# Design review: a nanobody against a 4Fe-4S ferredoxin-type protein

The target was a 4Fe-4S ferredoxin-type domain-containing protein from the TACK group of archaea, possibly a single domain of it. The binding site combined a stretch of β-strands rich in tyrosine with a neighbouring region of positively charged residues.

Target sequence: MIAYYGYADGSGEYYVAIDFDKCDGCGKCIKKCPQSALELITQFIDLEDKVVVSVSKENRKKIKYICSSCKPDISQPSCAEACDKEAISIIWKPS

Starting nanobody, 113 residues: QVQLVESGGGLVQPGRSLRLSCAASGYTLSHFEMAWYRQAPGKQRELVASIDILGTTDYADSVKGRFTISRDNGKNTVYLQMNSLKPEDTAVYYCNVAYFDYWGQGTQVTVSS

Predicted complex (target, then binder):
Amino acid sequence: MIAYYGYADGSGEYYVAIDFDKCDGCGKCIKKCPQSALELITQFIDLEDKVVVSVSKENRKKIKYICSSCKPDISQPSCAEACDKEAISIIWKPS
Amino acid sequence: QVQLVESGGGLVQPGRSLRLSCAASGYTLSHFEMAWYRQAPGKQRELVASIDILGTTDYADSVKGRFTISRDNGKNTVYLQMNSLKPEDTAVYYCNVAYFDYWGQGTQVTVSS
Repeated sequence: MIAYYGYADGSGEYYVAIDFDKCDGCGKCIKKCPQSALELITQFIDLEDKVVVSVSKENRKKIKYICSSCKPDISQPSCAEACDKEAISIIWKPS
Repeated sequence: QVQLVESGGGLVQPGRSLRLSCAASGYTLSHFEMAWYRQAPGKQRELVASIDILGTTDYADSVKGRFTISRDNGKNTVYLQMNSLKPEDTAVYYCNVAYFDYWGQGTQVTVSS
């Protein structure tokens, strides 16, 4: 189960992509986000409660602003770099 | 680009129901938080209902208990069931991925006696 959190406008499409099947809830990405946009949540997946990372509800509407410097073609996104499980990634599709 | 097409609008009398549909091409809607918005003439576009990837729904106070957002992942489609329609529900209704700044034509809903 993959969640895309982001925005799309005239500059392009930007997503924080989180694969809940790969995430182990370690929190390394949370510690590396300079905007504190990520949080741990407990989700019922595959008949059990699983701790995974998510973009907090407050920050989902702000991704355009708080992630503006984290586009992969400009700099390496700290959250994706921190994840050993390849569970979180950044997708940037400029117009 | 996001390509979302709204349909199901029309002219109806107060107290009647309509079901709006939102179909997408090029996107798997189950990966996104989806929302319905509406815009009446001279007003700002407002959020009406949302459904996140986990199925959690939220509604504007003005529509709670009358409107229901749902999705069918097999058809890649999002719906808005609008019951007990009032003249103040008259607007162009838009479906979108939450926080996207691309807007389709929308579908007109007019509630008039």

Numbering runs sequentially along each chain and follows no antibody scheme. All structures and outcomes here were predicted by computer, and none was checked by experiment.

In the starting model, the binder's CDR1 and CDR3 loops made backbone hydrogen bonds with target Tyr4 and Ala8, respectively, while CDR2 rested against target Phe20. Each trial made substitutions in the best design so far and was compared with that design.

## The three loops and their hydrophobic contacts

Trial 1 combined L54D and Y99F. Binder Leu54 had rested against target Met1, Phe20 and Gln43, and binder Tyr99 against target Arg60 and Lys61. Carrying both, the binder was predicted to interact far more weakly than the starting design. No reliable pose emerged, though a charge beside target Phe20 may have been costly.

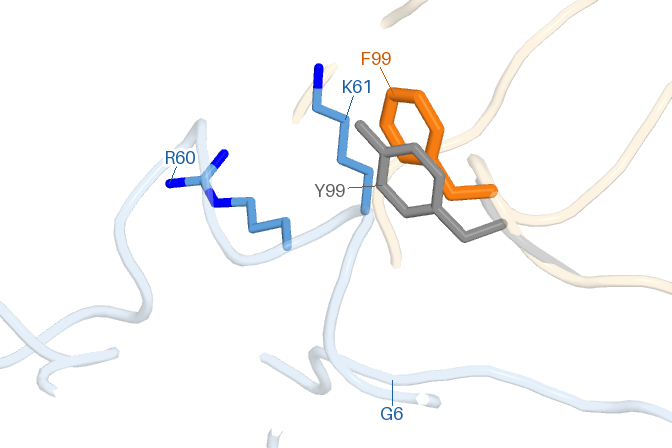
Y99F overlaid on the earlier pose, with the old side chain gray, the new one orange, and target Gly6, Arg60 and Lys61 blue. Dashes in these pictures mark polar contacts in a single prediction; only those that persist from model to model count as bonds in the text.

Trial 2 made F32Y and D52S. Binder Phe32 had packed against target Tyr4 and Tyr15, while binder Asp52 only grazed target Arg60. Predicted binding strength shrank sharply. The binder could not be placed with confidence, so no contacts explained the loss.

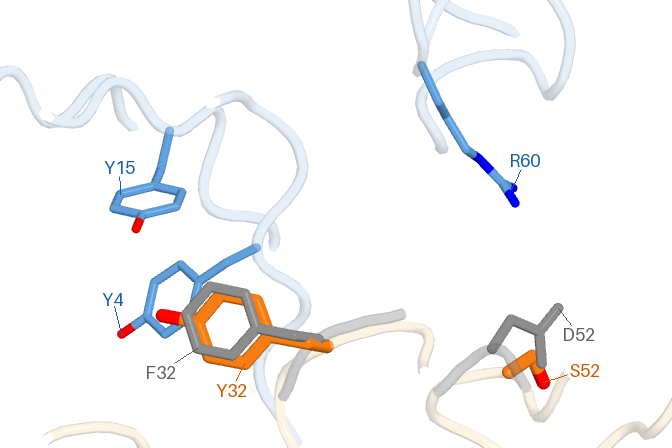
F32Y and D52S with target Tyr4, Tyr15 and Arg60.

Trial 3 paired Y27H with F32L in CDR1, where Tyr27 had hydrogen-bonded to target Glu13 and Phe32 had met target Tyr4 and Tyr15. With these installed, the nanobody was modelled as a far inferior binder, with an uncertain pose. Histidine may have been too short to reach the glutamate, and leucine offered no ring for aromatic packing.

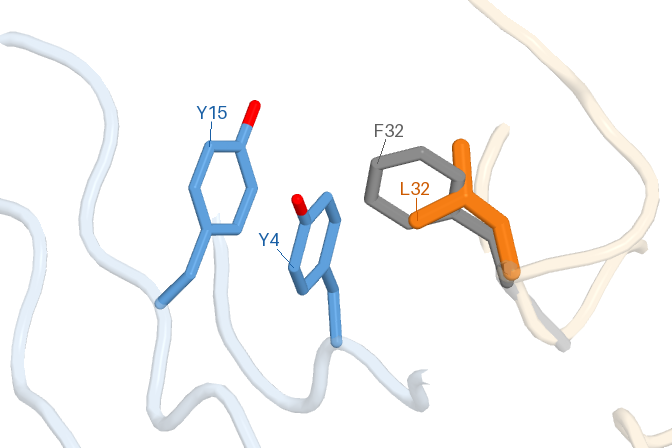
F32L overlaid on the earlier pose, with target Tyr4 and Tyr15.

Trial 4 introduced I53R and Y99H. Binder Ile53 had touched target Ala3 and Phe20, and binder Tyr99 target Arg60 and Lys61. Predicted binding moved steeply downward, leaving no dependable pose. A long, charged arginine plausibly suited that nonpolar spot poorly, but its effect was not isolated.

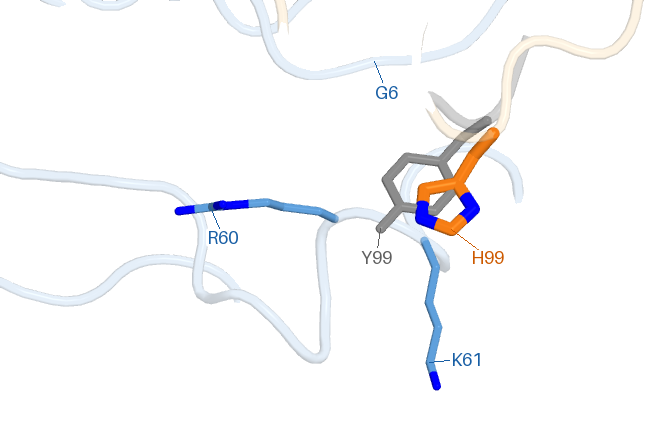
Y99H overlaid on the earlier pose, with target Gly6, Arg60 and Lys61.

Trial 5 combined F32Y, at the contact with target Tyr4 and Tyr15, and I53P, at the contact with target Ala3 and Phe20. The pair was predicted to make a better binder and was carried forward. Binder Tyr32 kept both aromatic partners, Pro53 lay against target Ala3 and Tyr5, and binder Leu54 gained a backbone hydrogen bond to target Gln43. Proline may have stiffened CDR2 in a useful shape, although the credit could not be divided. Tyr32 was evidently acceptable here, which cast some suspicion on D52S in trial 2.

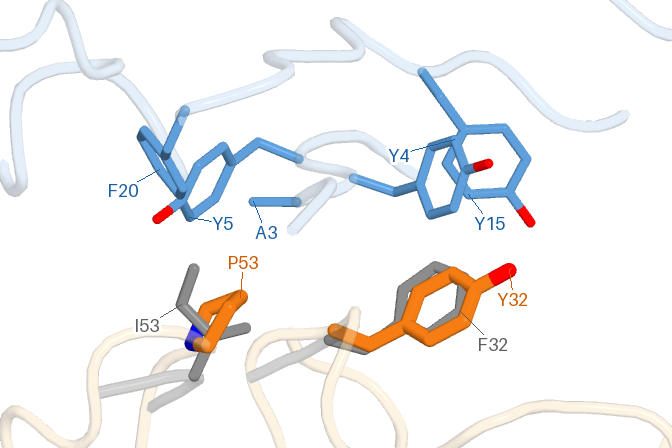
I53P and F32Y with target Ala3, Tyr4, Tyr5, Tyr15 and Phe20.

## The strand edge and its flanking patches

Trial 6 made L54F and Y99D. Binder Leu54 had contacted target Met1, Phe20 and Gln43, and binder Tyr99 had leaned on target Arg60 and Lys61. The variant's computed interaction was far weaker than that of the best design so far. Without a trustworthy pose, the cause remained unexplained.

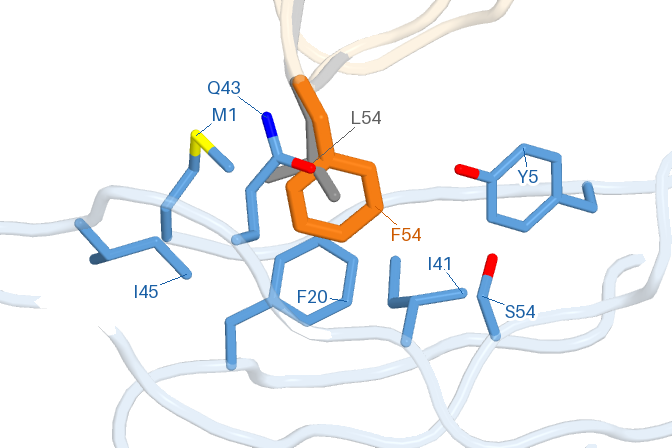
L54F overlaid on the earlier pose, with target residues including Phe20, Ile41, Gln43 and Ile45.

Trial 7 placed A98Y and D101V in CDR3. Binder Ala98 had just brushed target Gly6, while binder Asp101 paired its backbone with target Ala8 and touched target Asp9. Predicted binding fell greatly, and the model settled on no clear pose. A bulky tyrosine may have crowded the target strand, although valine could also have contributed.

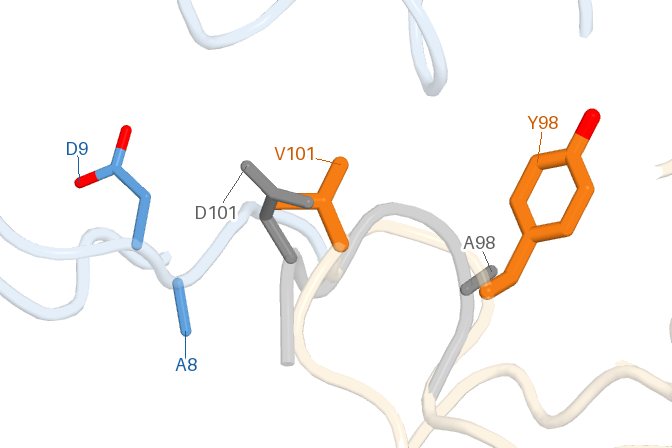
A98Y and D101V overlaid on the earlier pose, with target Ala8 and Asp9.

Trial 8 placed L54G and D58H in CDR2. Binder Leu54 had covered the patch around target Phe20, and binder Asp58 had formed a salt bridge with target Lys57. The result was a far inferior predicted binder that could not be reliably positioned. Losing a nonpolar side chain, a negative charge or both was a likely cause.

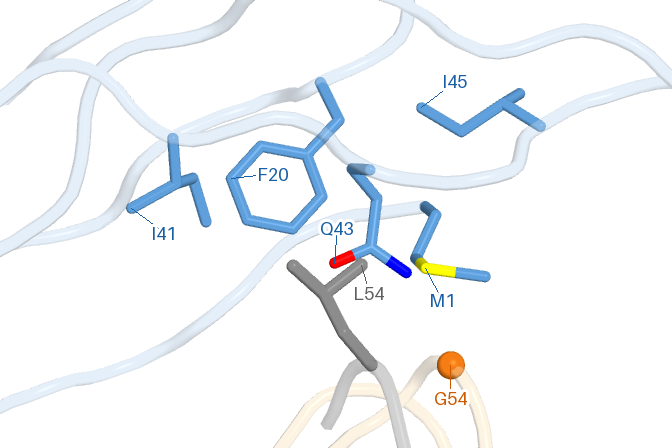
L54G with target Met1, Phe20, Ile41, Gln43 and Ile45.

Trial 9 combined Y27N and D101G. Binder Tyr27 had bonded to target Glu13, and binder Asp101 to the backbone of target Ala8. Computed binding dropped steeply, and the pose was unresolved. Asparagine probably lacked tyrosine's reach, and flexible glycine may have loosened the backbone pairing.

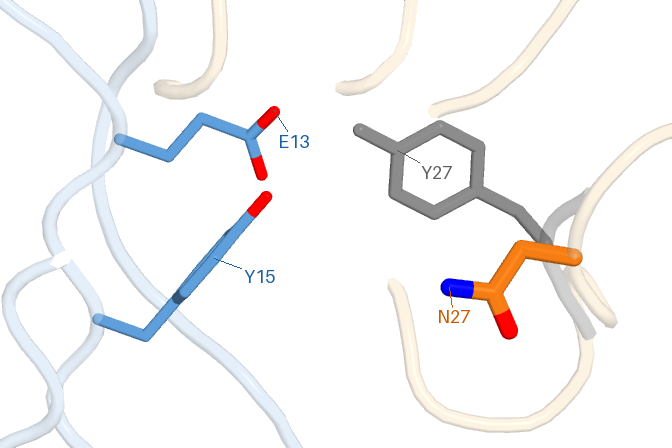
Y27N overlaid on the earlier pose, with target Glu13 and Tyr15.

Trial 10 introduced T56D and Y99D. Binder Thr56 had made no lasting contact, while binder Tyr99 still lay against target Arg60 and Lys61. The pair was predicted to improve binding, and both substitutions were kept. Binder Asp56 formed a salt bridge with target Lys57. Binder Asp99 paired its backbone with target Gly6 and packed against target Tyr7 and Lys61, and binder Ala98 gained a backbone hydrogen bond to that lysine.

Added negative charge probably suited this basic region, and the smaller residue at position 99 may have let CDR3 approach the strand. Y99D had also been part of trial 6, however, so any benefit depended on the accompanying residues.

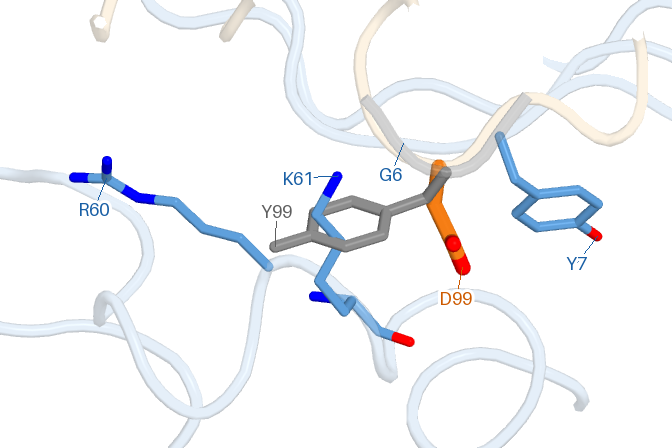
Y99D with target Gly6, Tyr7, Arg60 and Lys61.

## Aromatic contacts and salt bridges

Trial 11 made H31R and F100S. Binder His31 had touched target Ile2 and Tyr4, pairing backbones with the latter, and binder Phe100 had sat against target Tyr7, Ala8 and Tyr15. Carrying these, the binder formed a weaker predicted interaction. Its Arg31 kept the backbone bond, but Ser100 only skimmed target Ala8. Binder Glu33 and Asp58 lost their salt bridges, and binder Asp101 came near the like charge of target Asp9. Lost aromatic packing was a plausible cause, and a new hydrogen bond from binder Asp52 to target Tyr5 apparently did not compensate.

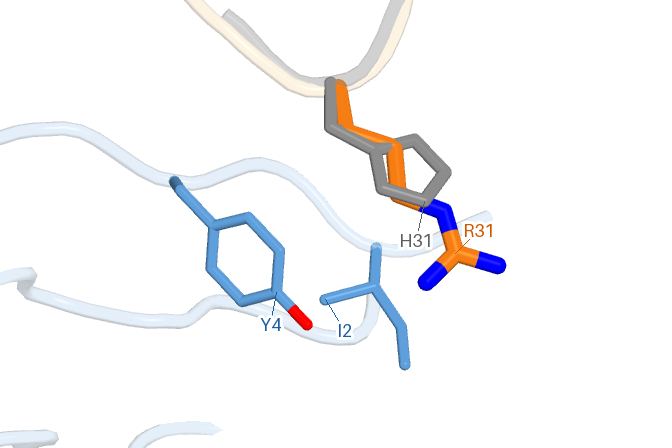
H31R with target Ile2 and Tyr4.

Trial 12 paired E33P with L54R. Binder Glu33 had formed a salt bridge with target Arg60, and binder Leu54 had met target Met1, Phe20 and Gln43. Modelled binding strength shrank greatly, with no credible pose. Proline could not replace the salt bridge, and arginine brought charge to a largely nonpolar patch, so either may have been responsible.

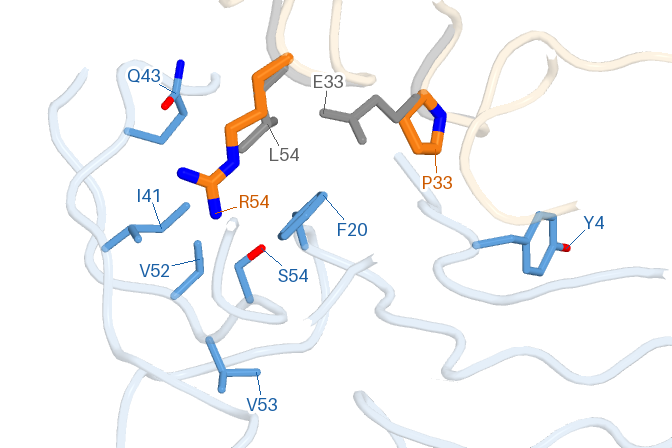
L54R and E33P overlaid on the earlier pose, with target residues including Tyr4, Phe20, Ile41 and Gln43.

Trial 13 combined Y27G and D56R, at binder positions that had engaged target Glu13 and Lys57, respectively. With these installed, the nanobody was expected to be a far inferior binder, and its placement was uncertain. Glycine had no side chain to offer the glutamate, and arginine may have been repelled by the lysine.

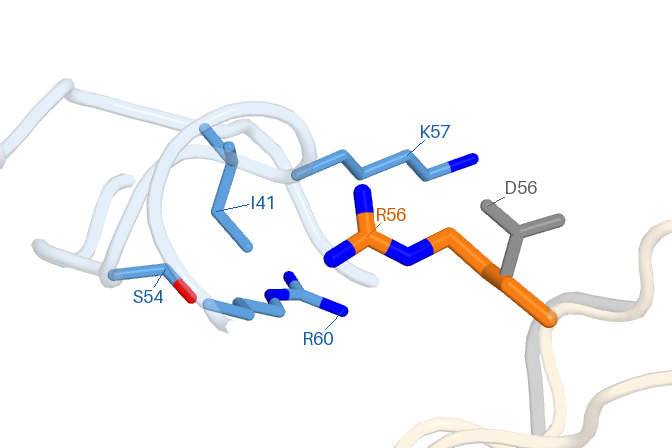
D56R overlaid on the earlier pose, with target Ile41, Ser54, Lys57 and Arg60.

Trial 14 introduced E33D, at the salt bridge with target Arg60, and L54F, at the contact with target Met1, Phe20 and Gln43. Predicted binding moved upward, and both were carried forward. Binder Asp33 kept the salt bridge, while Phe54 spread over target Phe20, Ile41, Gln43 and Ile45. Binder Asp52 and Asp56 lost salt bridges to target Arg60 and Lys57, respectively, and binder Pro53 drew away from target Tyr5.

Broader hydrophobic packing may have outweighed those losses. Yet binder Phe54 and Asp99 had fared very poorly together in trial 6. This design differed from that one only by E33D and T56D, suggesting that one or both made the combination workable.

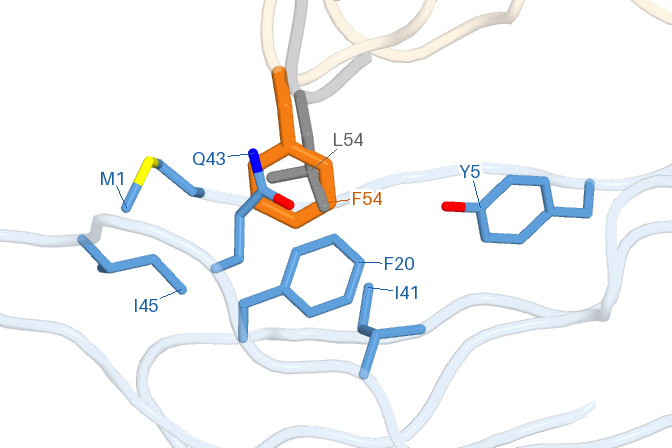
L54F with target Met1, Tyr5, Phe20, Ile41, Gln43 and Ile45.

## CDR3 and the outer contacts

Trial 15 made D99P and F100E. Binder Asp99 had paired backbones with target Gly6, and binder Phe100 had packed against target Tyr7, Ala8 and Tyr15. The pair was predicted to leave a far poorer binder, for which no firm pose was found. Proline lacks a backbone NH and may have broken the strand pairing, while glutamate was probably a poor replacement for the ring.

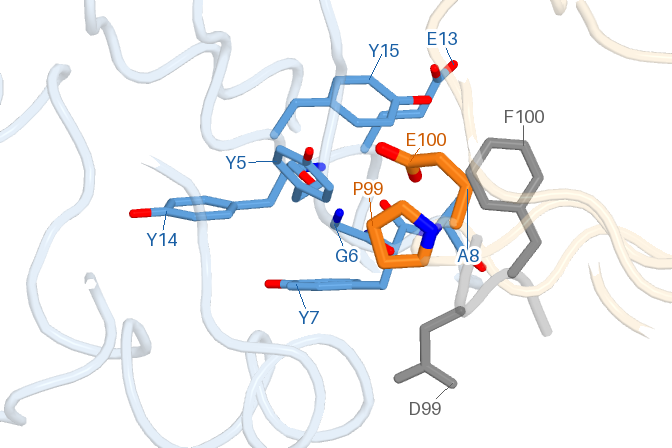
D99P and F100E overlaid on the earlier pose, with target residues including Gly6, Tyr7, Ala8 and Tyr15.

Trial 16 combined Y27F and Y102F. Binder Tyr27 had hydrogen-bonded to target Glu13. Binder Tyr102 had rested on target Ala8 and Asp9, bonding to the latter's backbone. The variant's computed interaction was far weaker, and its pose was unreliable. Since only the hydroxyl groups had been removed, at least one of them probably supplied an important hydrogen bond.

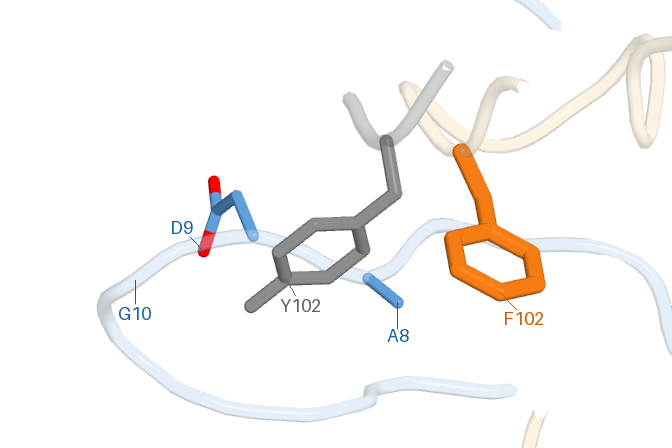
Y102F overlaid on the earlier pose, with target Ala8, Asp9 and Gly10.

Trial 17 restored two starting residues through F54L and D99Y. Binder Phe54 had covered target Phe20, Ile41, Gln43 and Ile45, and binder Asp99 had engaged target Gly6, Tyr7 and Lys61. Predicted binding strength fell sharply. Both restored residues resumed their original contacts, the pairing with target Gly6 disappeared, and binder Tyr37 and Ala98 lost their hydrogen bonds to target Lys61. Gains at target Tyr5 and Arg60 did not appear to make up the difference. In this setting, binder Phe54, Asp99 or both seemed important.

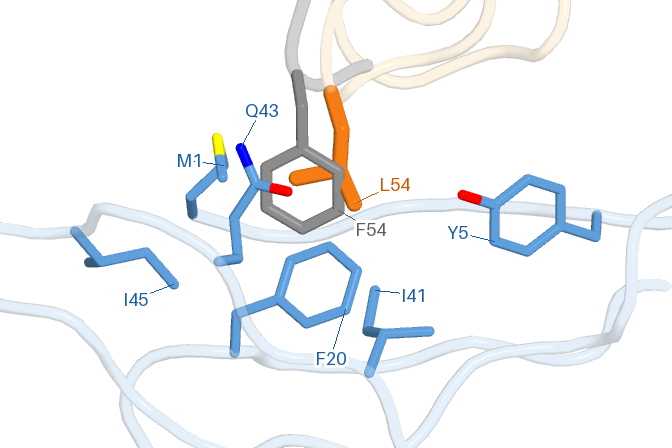
F54L with target Met1, Tyr5, Phe20, Ile41, Gln43 and Ile45.

Trial 18 introduced Y27I and Y102R, replacing the binder tyrosines that had bonded to target Glu13 and the backbone of target Asp9. With these installed, the nanobody was modelled as a far inferior binder. Neither new residue kept a stable contact, although binder Asp52 regained its salt bridge with target Arg60. As in trial 16, the loss of one or both tyrosine interactions was the likely reason.

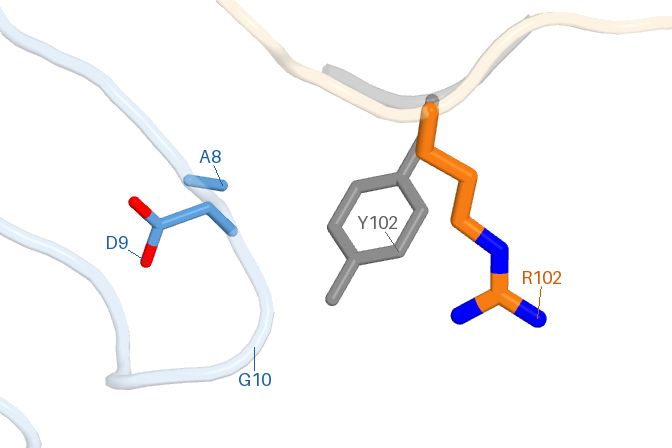
Y102R with target Ala8, Asp9 and Gly10.

## The whole interface

The best design overall came from trial 14 and carried F32Y, E33D, I53P, L54F, T56D and Y99D. It was predicted to bind far better than the starting nanobody, with a confidently modelled interface.

Final sequence: QVQLVESGGGLVQPGRSLRLSCAASGYTLSHYDMAWYRQAPGKQRELVASIDPFGDTDYADSVKGRFTISRDNGKNTVYLQMNSLKPEDTAVYYCNVADFDYWGQGTQVTVSS

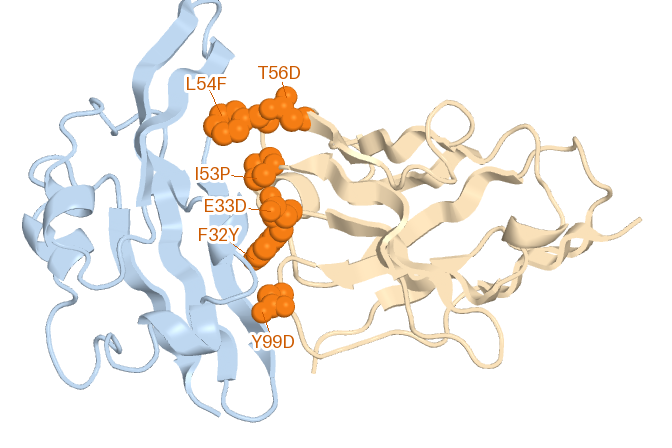
The final complex, with the target pale blue, the binder pale orange and side chains that differ from the start as orange spheres.

The predictions favored a binder that paired its backbone with the target's strand, through binder His31 with target Tyr4, binder Asp99 with target Gly6, and binder Asp101 with target Ala8. Around that pairing they favored aromatic side chains: binder Tyr32 against target Tyr4 and Tyr15, binder Phe100 against target Tyr7 and Tyr15, and binder Phe54, next to a compact Pro53, over target Phe20, Ile41 and Ile45. Tyrosine was preferred at binder positions 27 and 102, probably for its reach and its hydroxyl group.

Near the target's basic residues, the predictions favored acidic side chains and hydrogen-bond acceptors. Binder Asp33 met target Arg60, while binder Tyr37, Ala98 and Asp99 gathered around target Lys61. The binder's aspartates at 52, 56 and 58 also seemed worth keeping, although their salt bridges came and went.

The predictions went against variants that put charge at binder positions 53, 54 or 100, bulk at 98, proline at 33 or 99, arginine at 56, or glycine at 27, 54 or 101. Because every trial changed two residues, these cautions rested on combinations. Even the favored Phe54 and Asp99 did well together only alongside Asp33 and Asp56, so the predictions supported keeping those four binder residues as a set.